# Fitting a nanobody to the strands of a bacterial toxin

An isoleucine on a β-strand gives this site its character: a branched, nonpolar side chain with acidic residues close by on either side in the sequence. The target is a bacterial toxin, and the binder is a nanobody (VHH). All structures and changes in binding described here come from computation, not measurement.

Target sequence: MIFDWNNEKNMMLKRNRNISFEQIIVAIEQDGLLDILENPNKEKYANQLLLLVKIDRYVYVVPCVLENNICFLKTIFPSRKYTAKYLDWEGEENE

Starting nanobody: AVQLQASGGGFVQPGGSLRLSCAASGFTFLIYTIGWFRQAPGKEREFVSAIRLFTGRTYYADSVKGRFTISRDNSKNTVYLQMNSLRAEDTATYYCARLRGGAIPGLEDPEGYDVWGQGTQVTVSS

Predicted starting complex, target first:
């Protein structure tokens, strides 16, 4: 799998959200890829995927387009919904 | 229809080799994990190997490390298990299976898998 992205978008993510595509790659390599979801509108977005990536205590959603073994990462955003679903499902104890 | 079809089993002498194939259809191949399990008569299914197709990361049971190699051909939607240095204790029916999304801690647990192929018999005997 080859990962690629728009460099200007990555700079904006670093500046505005304190997160980067490089951090996503490191997390995937360290078994942080929790799930991969297909876009529910498969007719319009058949090659669009959502990578669910754990970093620290949060799940980040990384929309991407997969073509010819190149995974183009579009953006990164945290998700409270998927954090609750994937991390609380494992029975983590919270105070 | 979501299907997995295991093939390539046979009779082989100890120290021999076989290559199993698992052909997949009816689903987006690359986003899943495919595992190999085996079951000898009177025993429970046992984890052998798995591959995360998206990353290419491989996993092996301790009993097969160094002897078995899992690989893939994405253009054929197929996973392979190369079995070398076969021993009598490797005799079993071998199954390939697809890991259910969200079942991350259960790579070695058969209950974490939602699609199973029909088995292929491997017999290692003198």

Numbering runs sequentially along each chain, without an antibody scheme. The isoleucine is toxin I36, and in the starting model it meets nanobody I31 from CDR1 and F54 from CDR2. CDR3 contributes a contact between its I104 and toxin L34. Each step makes one mutation in the parent, the best design so far, and is judged against it.

## 1. R57A

R57A, in CDR2, is predicted to be neutral. The arginine lies against toxin D31, forms a salt bridge with it and hydrogen-bonds to the backbone of toxin E29. Alanine keeps none of this. Such polar contacts may gain little more than they cost in lost hydration and side-chain freedom. The parent stays.

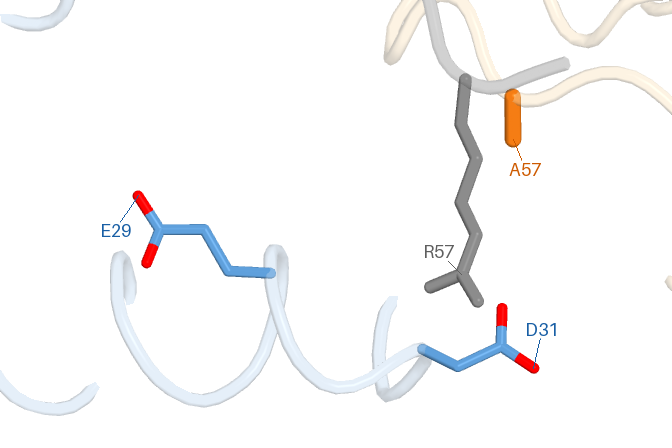
R57A near toxin E29 and D31, with the old side chain in gray, the new one in orange and toxin residues in blue. In every panel, a dashed line is a polar contact in that particular model; the text follows the consensus of the predictions, so the two can differ.

## 2. I31L

The CDR1 mutation I31L ranks level with the parent and is not kept. Leucine meets toxin I36, E38 and L49 just as isoleucine does, although nanobody L30 lets go of toxin L66. At this size, the position of the branch seems to matter little.

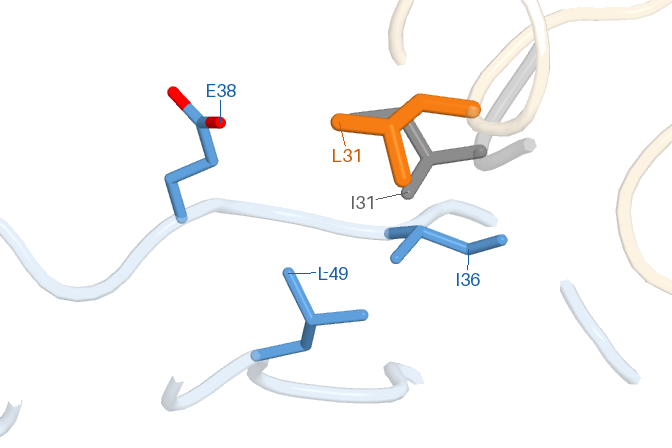
I31L with toxin I36, E38 and L49.

## 3. L30A

Next door, L30A makes no appreciable difference in silico, so the parent stands. Leucine rests on toxin L66, whereas alanine has no lasting partner. As the previous step suggests, this hydrophobic contact looks dispensable.

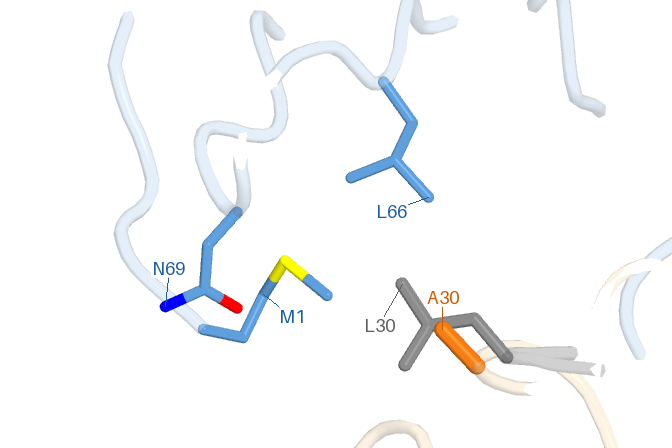
L30A near toxin M1, L66 and N69.

## 4. F54L

F54L, in CDR2, is predicted to bind more weakly and is dropped. The phenyl ring sits in a hydrophobic cluster made of toxin M1, F3, L33, I36, L51 and C71. Leucine reaches only M1 and I36 of that group, and the nanobody moves on its target. Hydrophobicity alone is apparently insufficient, and the broad ring probably fills space that leucine leaves empty.

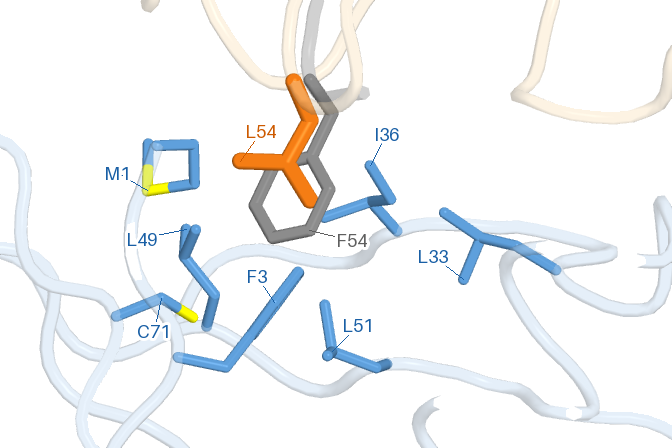
F54L among toxin M1, F3, L33, I36, L49, L51 and C71.

## 5. I104G

In CDR3, I104G scores about the same as the parent and is set aside. Removing the side chain removes its contact with toxin L34, which suggests that the contact contributes little in this arrangement of the loop.

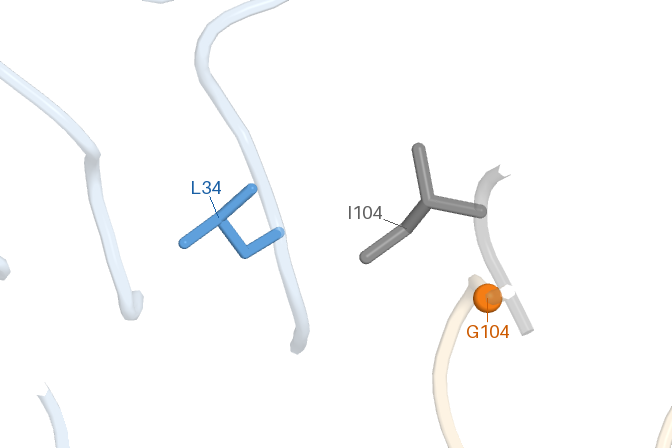
I104G beside toxin L34.

## 6. I31A

I31A is predicted to be neutral, leaving the parent unchanged. Alanine retains toxin L49 but gives up I36 and E38. Meanwhile, nanobody Y32 comes to lie against toxin E38 and hydrogen-bonds to it, which may offset the loss.

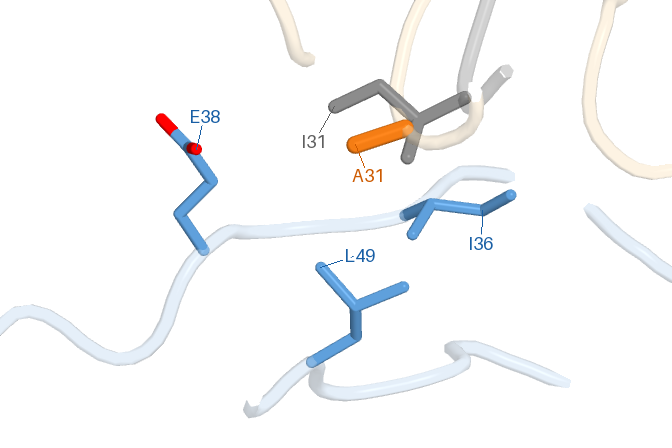
I31A with toxin I36, E38 and L49.

## 7. I31K

I31K underperforms in silico and is discarded. Lysine still touches toxin I36 but loses E38 and L49, and no salt bridge forms despite the acids nearby. The likely cost is an unpaired charge beside a nonpolar surface.

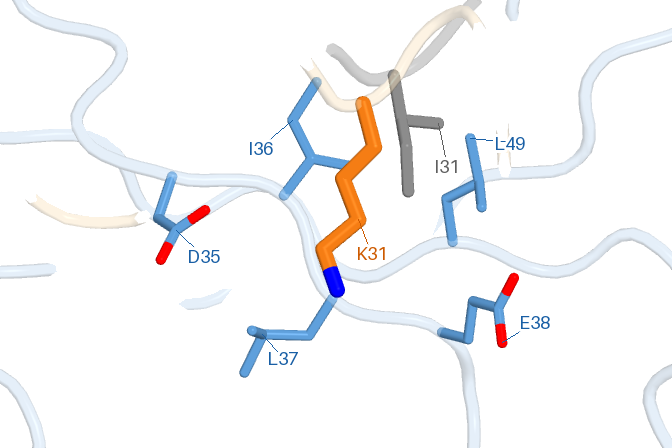
I31K near toxin D35, I36, L37, E38 and L49.

## 8. I31F

With I31F, the design ranks lower and the parent stays. The ring keeps toxin E38 and L49 and reaches N47 and L66, but leaves I36 as the nanobody repositions. Toxin E38 trades its hydrogen bond with nanobody T28 for one with Y32. The ring seems to find room only by disturbing the overall fit.

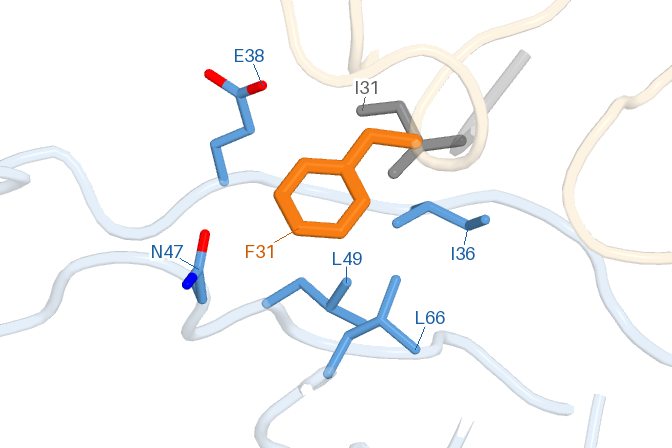
I31F with toxin I36, E38, N47, L49 and L66.

## 9. L30F

L30F ranks alongside the parent and is not carried forward. Phenylalanine leans on toxin L66 as leucine does. With both alanine and an aromatic ring tolerated, this CDR1 position appears fairly indifferent to size.

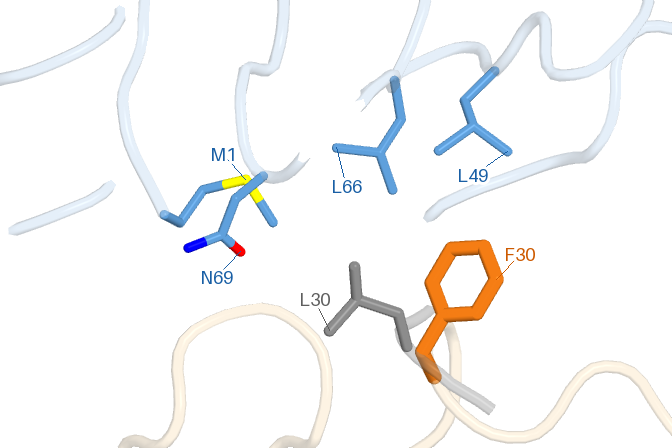
L30F near toxin M1, L49, L66 and N69.

## 10. I31W

I31W is predicted to be deleterious and is dropped. Tryptophan holds on to toxin L49 but loses I36 and E38. The nanobody moves, and its T28 no longer hydrogen-bonds to toxin E38. Phenylalanine causes a similar disturbance, so the space here is probably too tight for an aromatic ring.

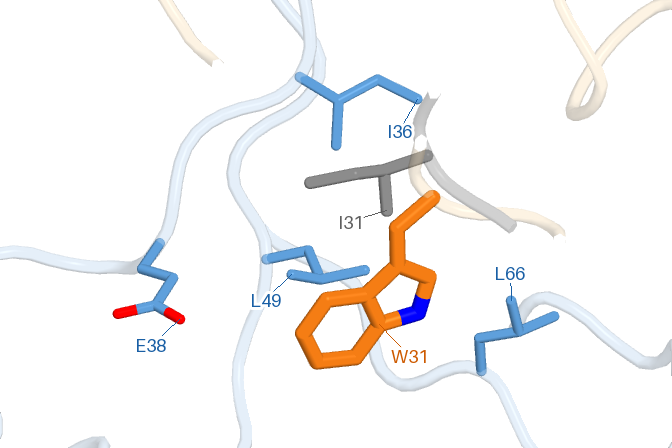
I31W with toxin I36, E38, L49 and L66.

## 11. R52T

The CDR2 mutation R52T scores on a par with the parent, which is retained. Arginine hydrogen-bonds to the backbone of toxin L33, while threonine makes no persistent contact. The docking geometry changes and nanobody L30 leaves toxin L66, yet neither lost interaction appears essential.

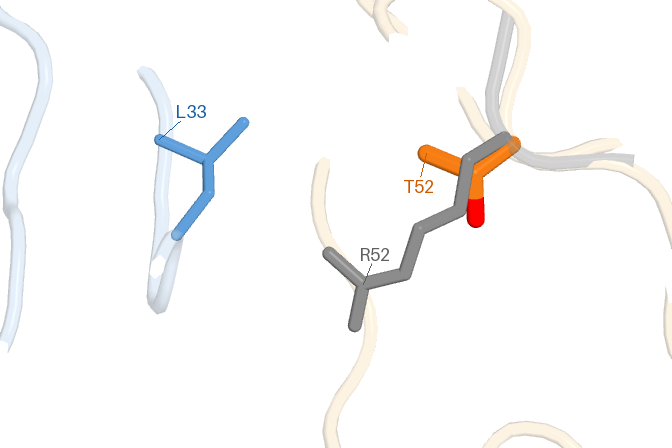
R52T beside toxin L33.

## 12. G101L

G101L, in CDR3, outperforms the parent in silico and replaces it. Glycine only grazes toxin D35, whereas leucine lies against toxin I36 and E38. The nanobody settles into a new position, where its G102 pairs backbone to backbone with toxin I36, its I104 backbone hydrogen-bonds to toxin D35, and its T55 meets toxin L33.

CDR1 gives ground in return: T28 and I31 lose toxin E38, and L30 loses toxin L66. A plausible reading is that leucine anchors CDR3 on the toxin strand, bringing the main chain close enough to hydrogen-bond.

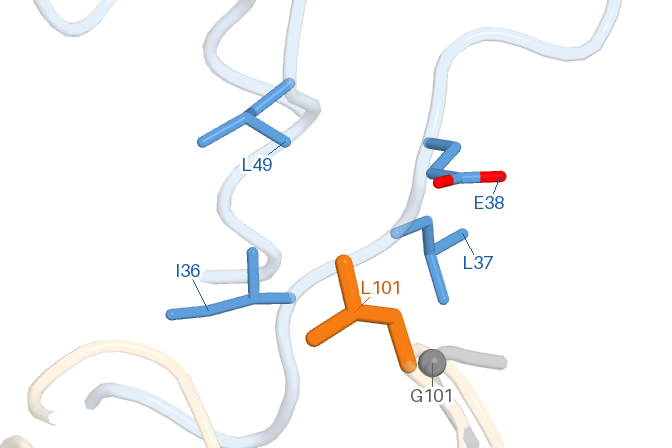
G101L with toxin I36, L37, E38 and L49, the old nanobody superimposed on the new pose.

## 13. I104M

Added to G101L, I104M is predicted to bind more tightly and becomes the parent. Both residues lie against toxin D35 and hydrogen-bond to it through their backbone. Elsewhere, nanobody R52 gains a contact with toxin L33. Flexible, unbranched methionine may let the loop sit more comfortably, but the local contacts do not explain the gain.

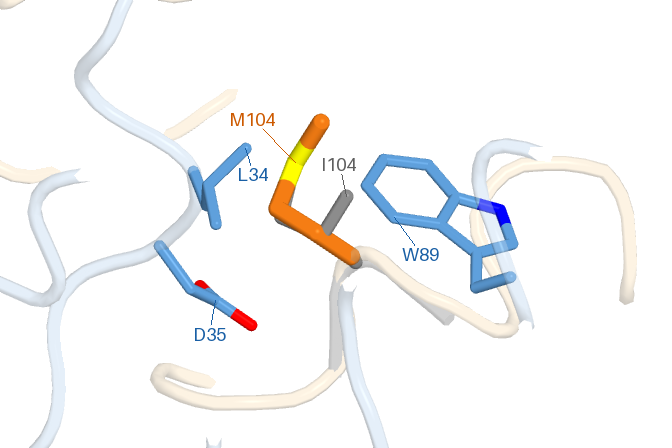
I104M near toxin L34, D35 and W89.

## 14. G102L

G102L scores far below the parent and is rejected. The backbone of this CDR3 glycine hydrogen-bonds to toxin D35 and Y86 and to the main chain of toxin I36. Leucine exchanges that network for a nonpolar contact with Y86. The nanobody is displaced, and although CDR1 gains contacts, R52 and T55 in CDR2 lose theirs around toxin L33 and L34. A side chain here probably keeps the loop from seating closely on the strand.

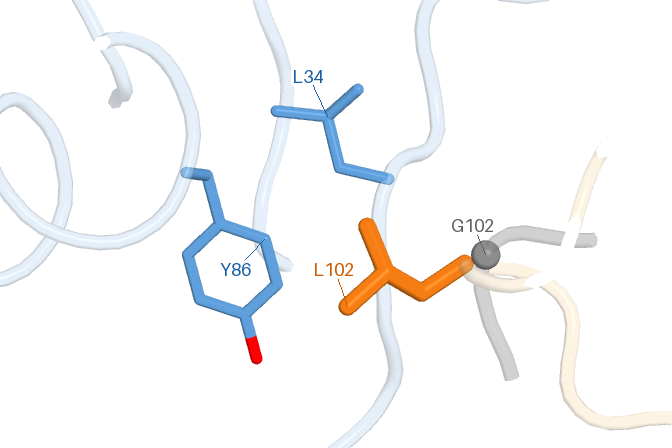
G102L with toxin L34 and Y86, the old nanobody superimposed on the new pose.

## 15. G102K

G102K is predicted to be strongly deleterious, so glycine stays. The backbone hydrogen bonds at this position vanish, and lysine finds no stable partner. As the nanobody shifts, its M104 also loses the hydrogen bond to toxin D35. A charged side chain fares as poorly as a nonpolar one, pointing to a problem of space or backbone shape.

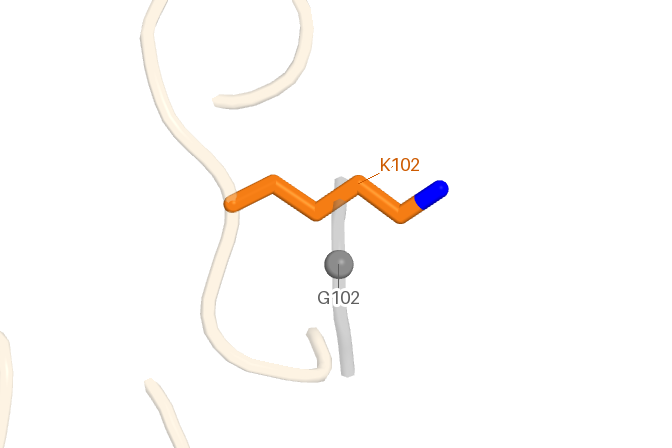
G102K, the old nanobody superimposed on the new pose, with no toxin residue close enough to draw.

## 16. I31A

On the G101L + I104M parent, I31A is predicted to be beneficial and is carried forward. Isoleucine by now rests only on toxin L49, and alanine just brushes toxin I36, L49 and L66. Its CDR1 neighbours gain contacts: T28 with toxin L66, and L30 with toxin M1 and N69.

The same mutation is neutral in step 6. With nanobody L101 now covering toxin I36 and E38, the isoleucine may have become surplus bulk that holds CDR1 away from the surface. The value of a mutation can change when a neighbouring loop does.

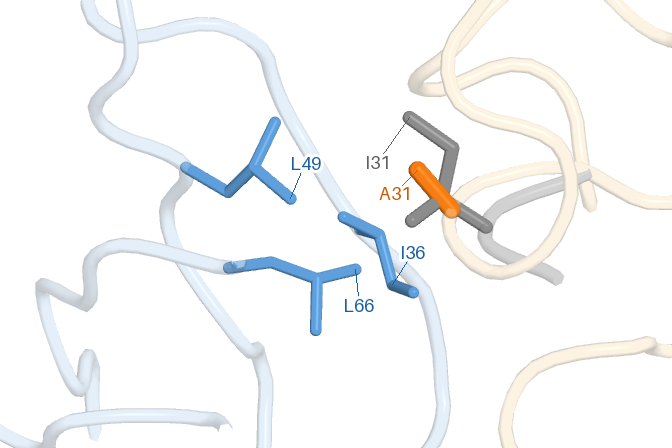
I31A with toxin I36, L49 and L66.

## 17. G102H

G102H ranks far lower than the new parent and is discarded. Histidine keeps the main-chain pairing with toxin I36, touches L37 and hydrogen-bonds to toxin D35, K85 and Y86. However, the backbone bonds from nanobody positions 102 and 104 to toxin D35 are lost. Nanobody L101 also leaves toxin L37, and nanobody P105 leaves toxin Y86. The new interactions apparently cannot make up for the close loop fit that glycine allows.

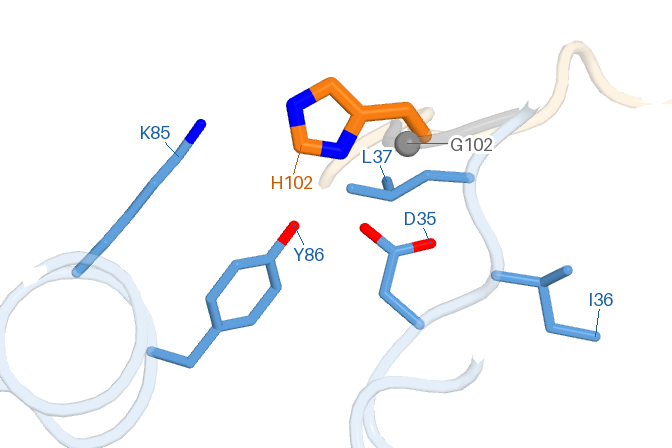
G102H among toxin D35, I36, L37, K85 and Y86.

## 18. D109L

Farther along CDR3, D109L is predicted to be neutral and is not kept. Neither aspartate nor leucine engages the toxin consistently, which probably explains why so large a chemical change has so little effect.

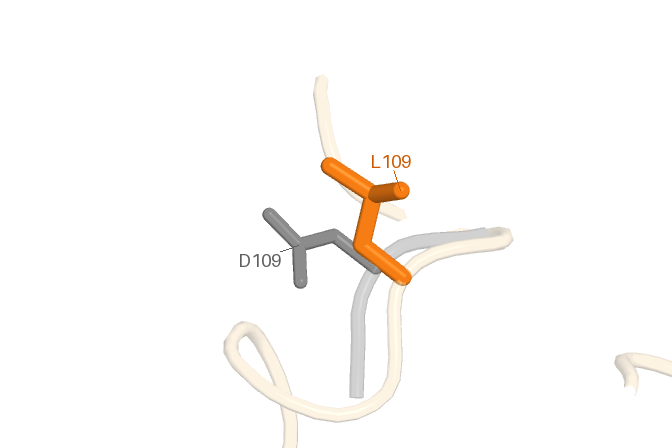
D109L, with no toxin residue close enough to draw.

## 19. L101K

L101K is predicted to bind far more weakly, and the parent stands. Leucine spans toxin I36, L37 and E38. Lysine keeps the first two, hydrogen-bonds to the I36 backbone and forms a salt bridge with toxin D35. The nanobody reorients, however, and CDR1 exchanges the contacts gained in step 16 for others. The salt bridge may not repay the cost of dehydrating the charge and reseating the loops.

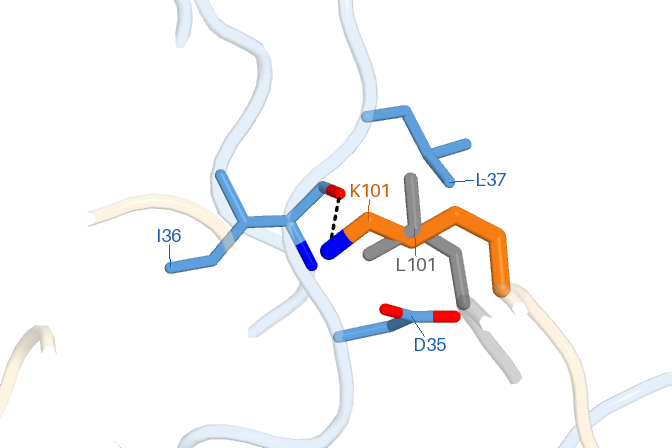
L101K with toxin D35, I36 and L37, the old nanobody superimposed on the new pose.

## What the toxin wants from a binder

The best design is G101L + I104M + I31A, from step 16. It ranks far higher than the starting nanobody, and its interface is predicted with confidence.

Final nanobody: AVQLQASGGGFVQPGGSLRLSCAASGFTFLAYTIGWFRQAPGKEREFVSAIRLFTGRTYYADSVKGRFTISRDNSKNTVYLQMNSLRAEDTATYYCARLRLGAMPGLEDPEGYDVWGQGTQVTVSS

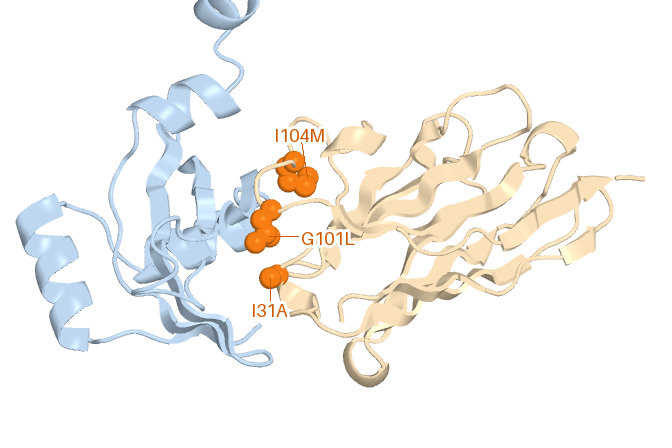
The final complex, with the toxin in pale blue, the nanobody in pale orange and side chains that differ from the start as orange spheres.

The predictions favor two hydrophobic anchors on the nanobody: an aromatic F54 in the cluster around toxin F3, L33, I36 and L51, and an aliphatic L101 across toxin I36 to E38. Beside the second anchor they favor glycine at 102, whose backbone hydrogen-bonds to toxin D35 and I36, and methionine over isoleucine at 104. With CDR3 seated this way, alanine is preferred at nanobody position 31. Nanobody positions 30, 52, 57 and 109 tolerate the substitutions tried, though the first three are tested only in the starting design.

On the nanobody, the predictions argue against shrinking F54 to leucine, putting lysine or an aromatic ring at 31, putting lysine at 101, or adding bulk at 102. They favor a snug nonpolar fit and close backbone pairing with the toxin strand over extra salt bridges or side-chain hydrogen bonds that disturb that fit.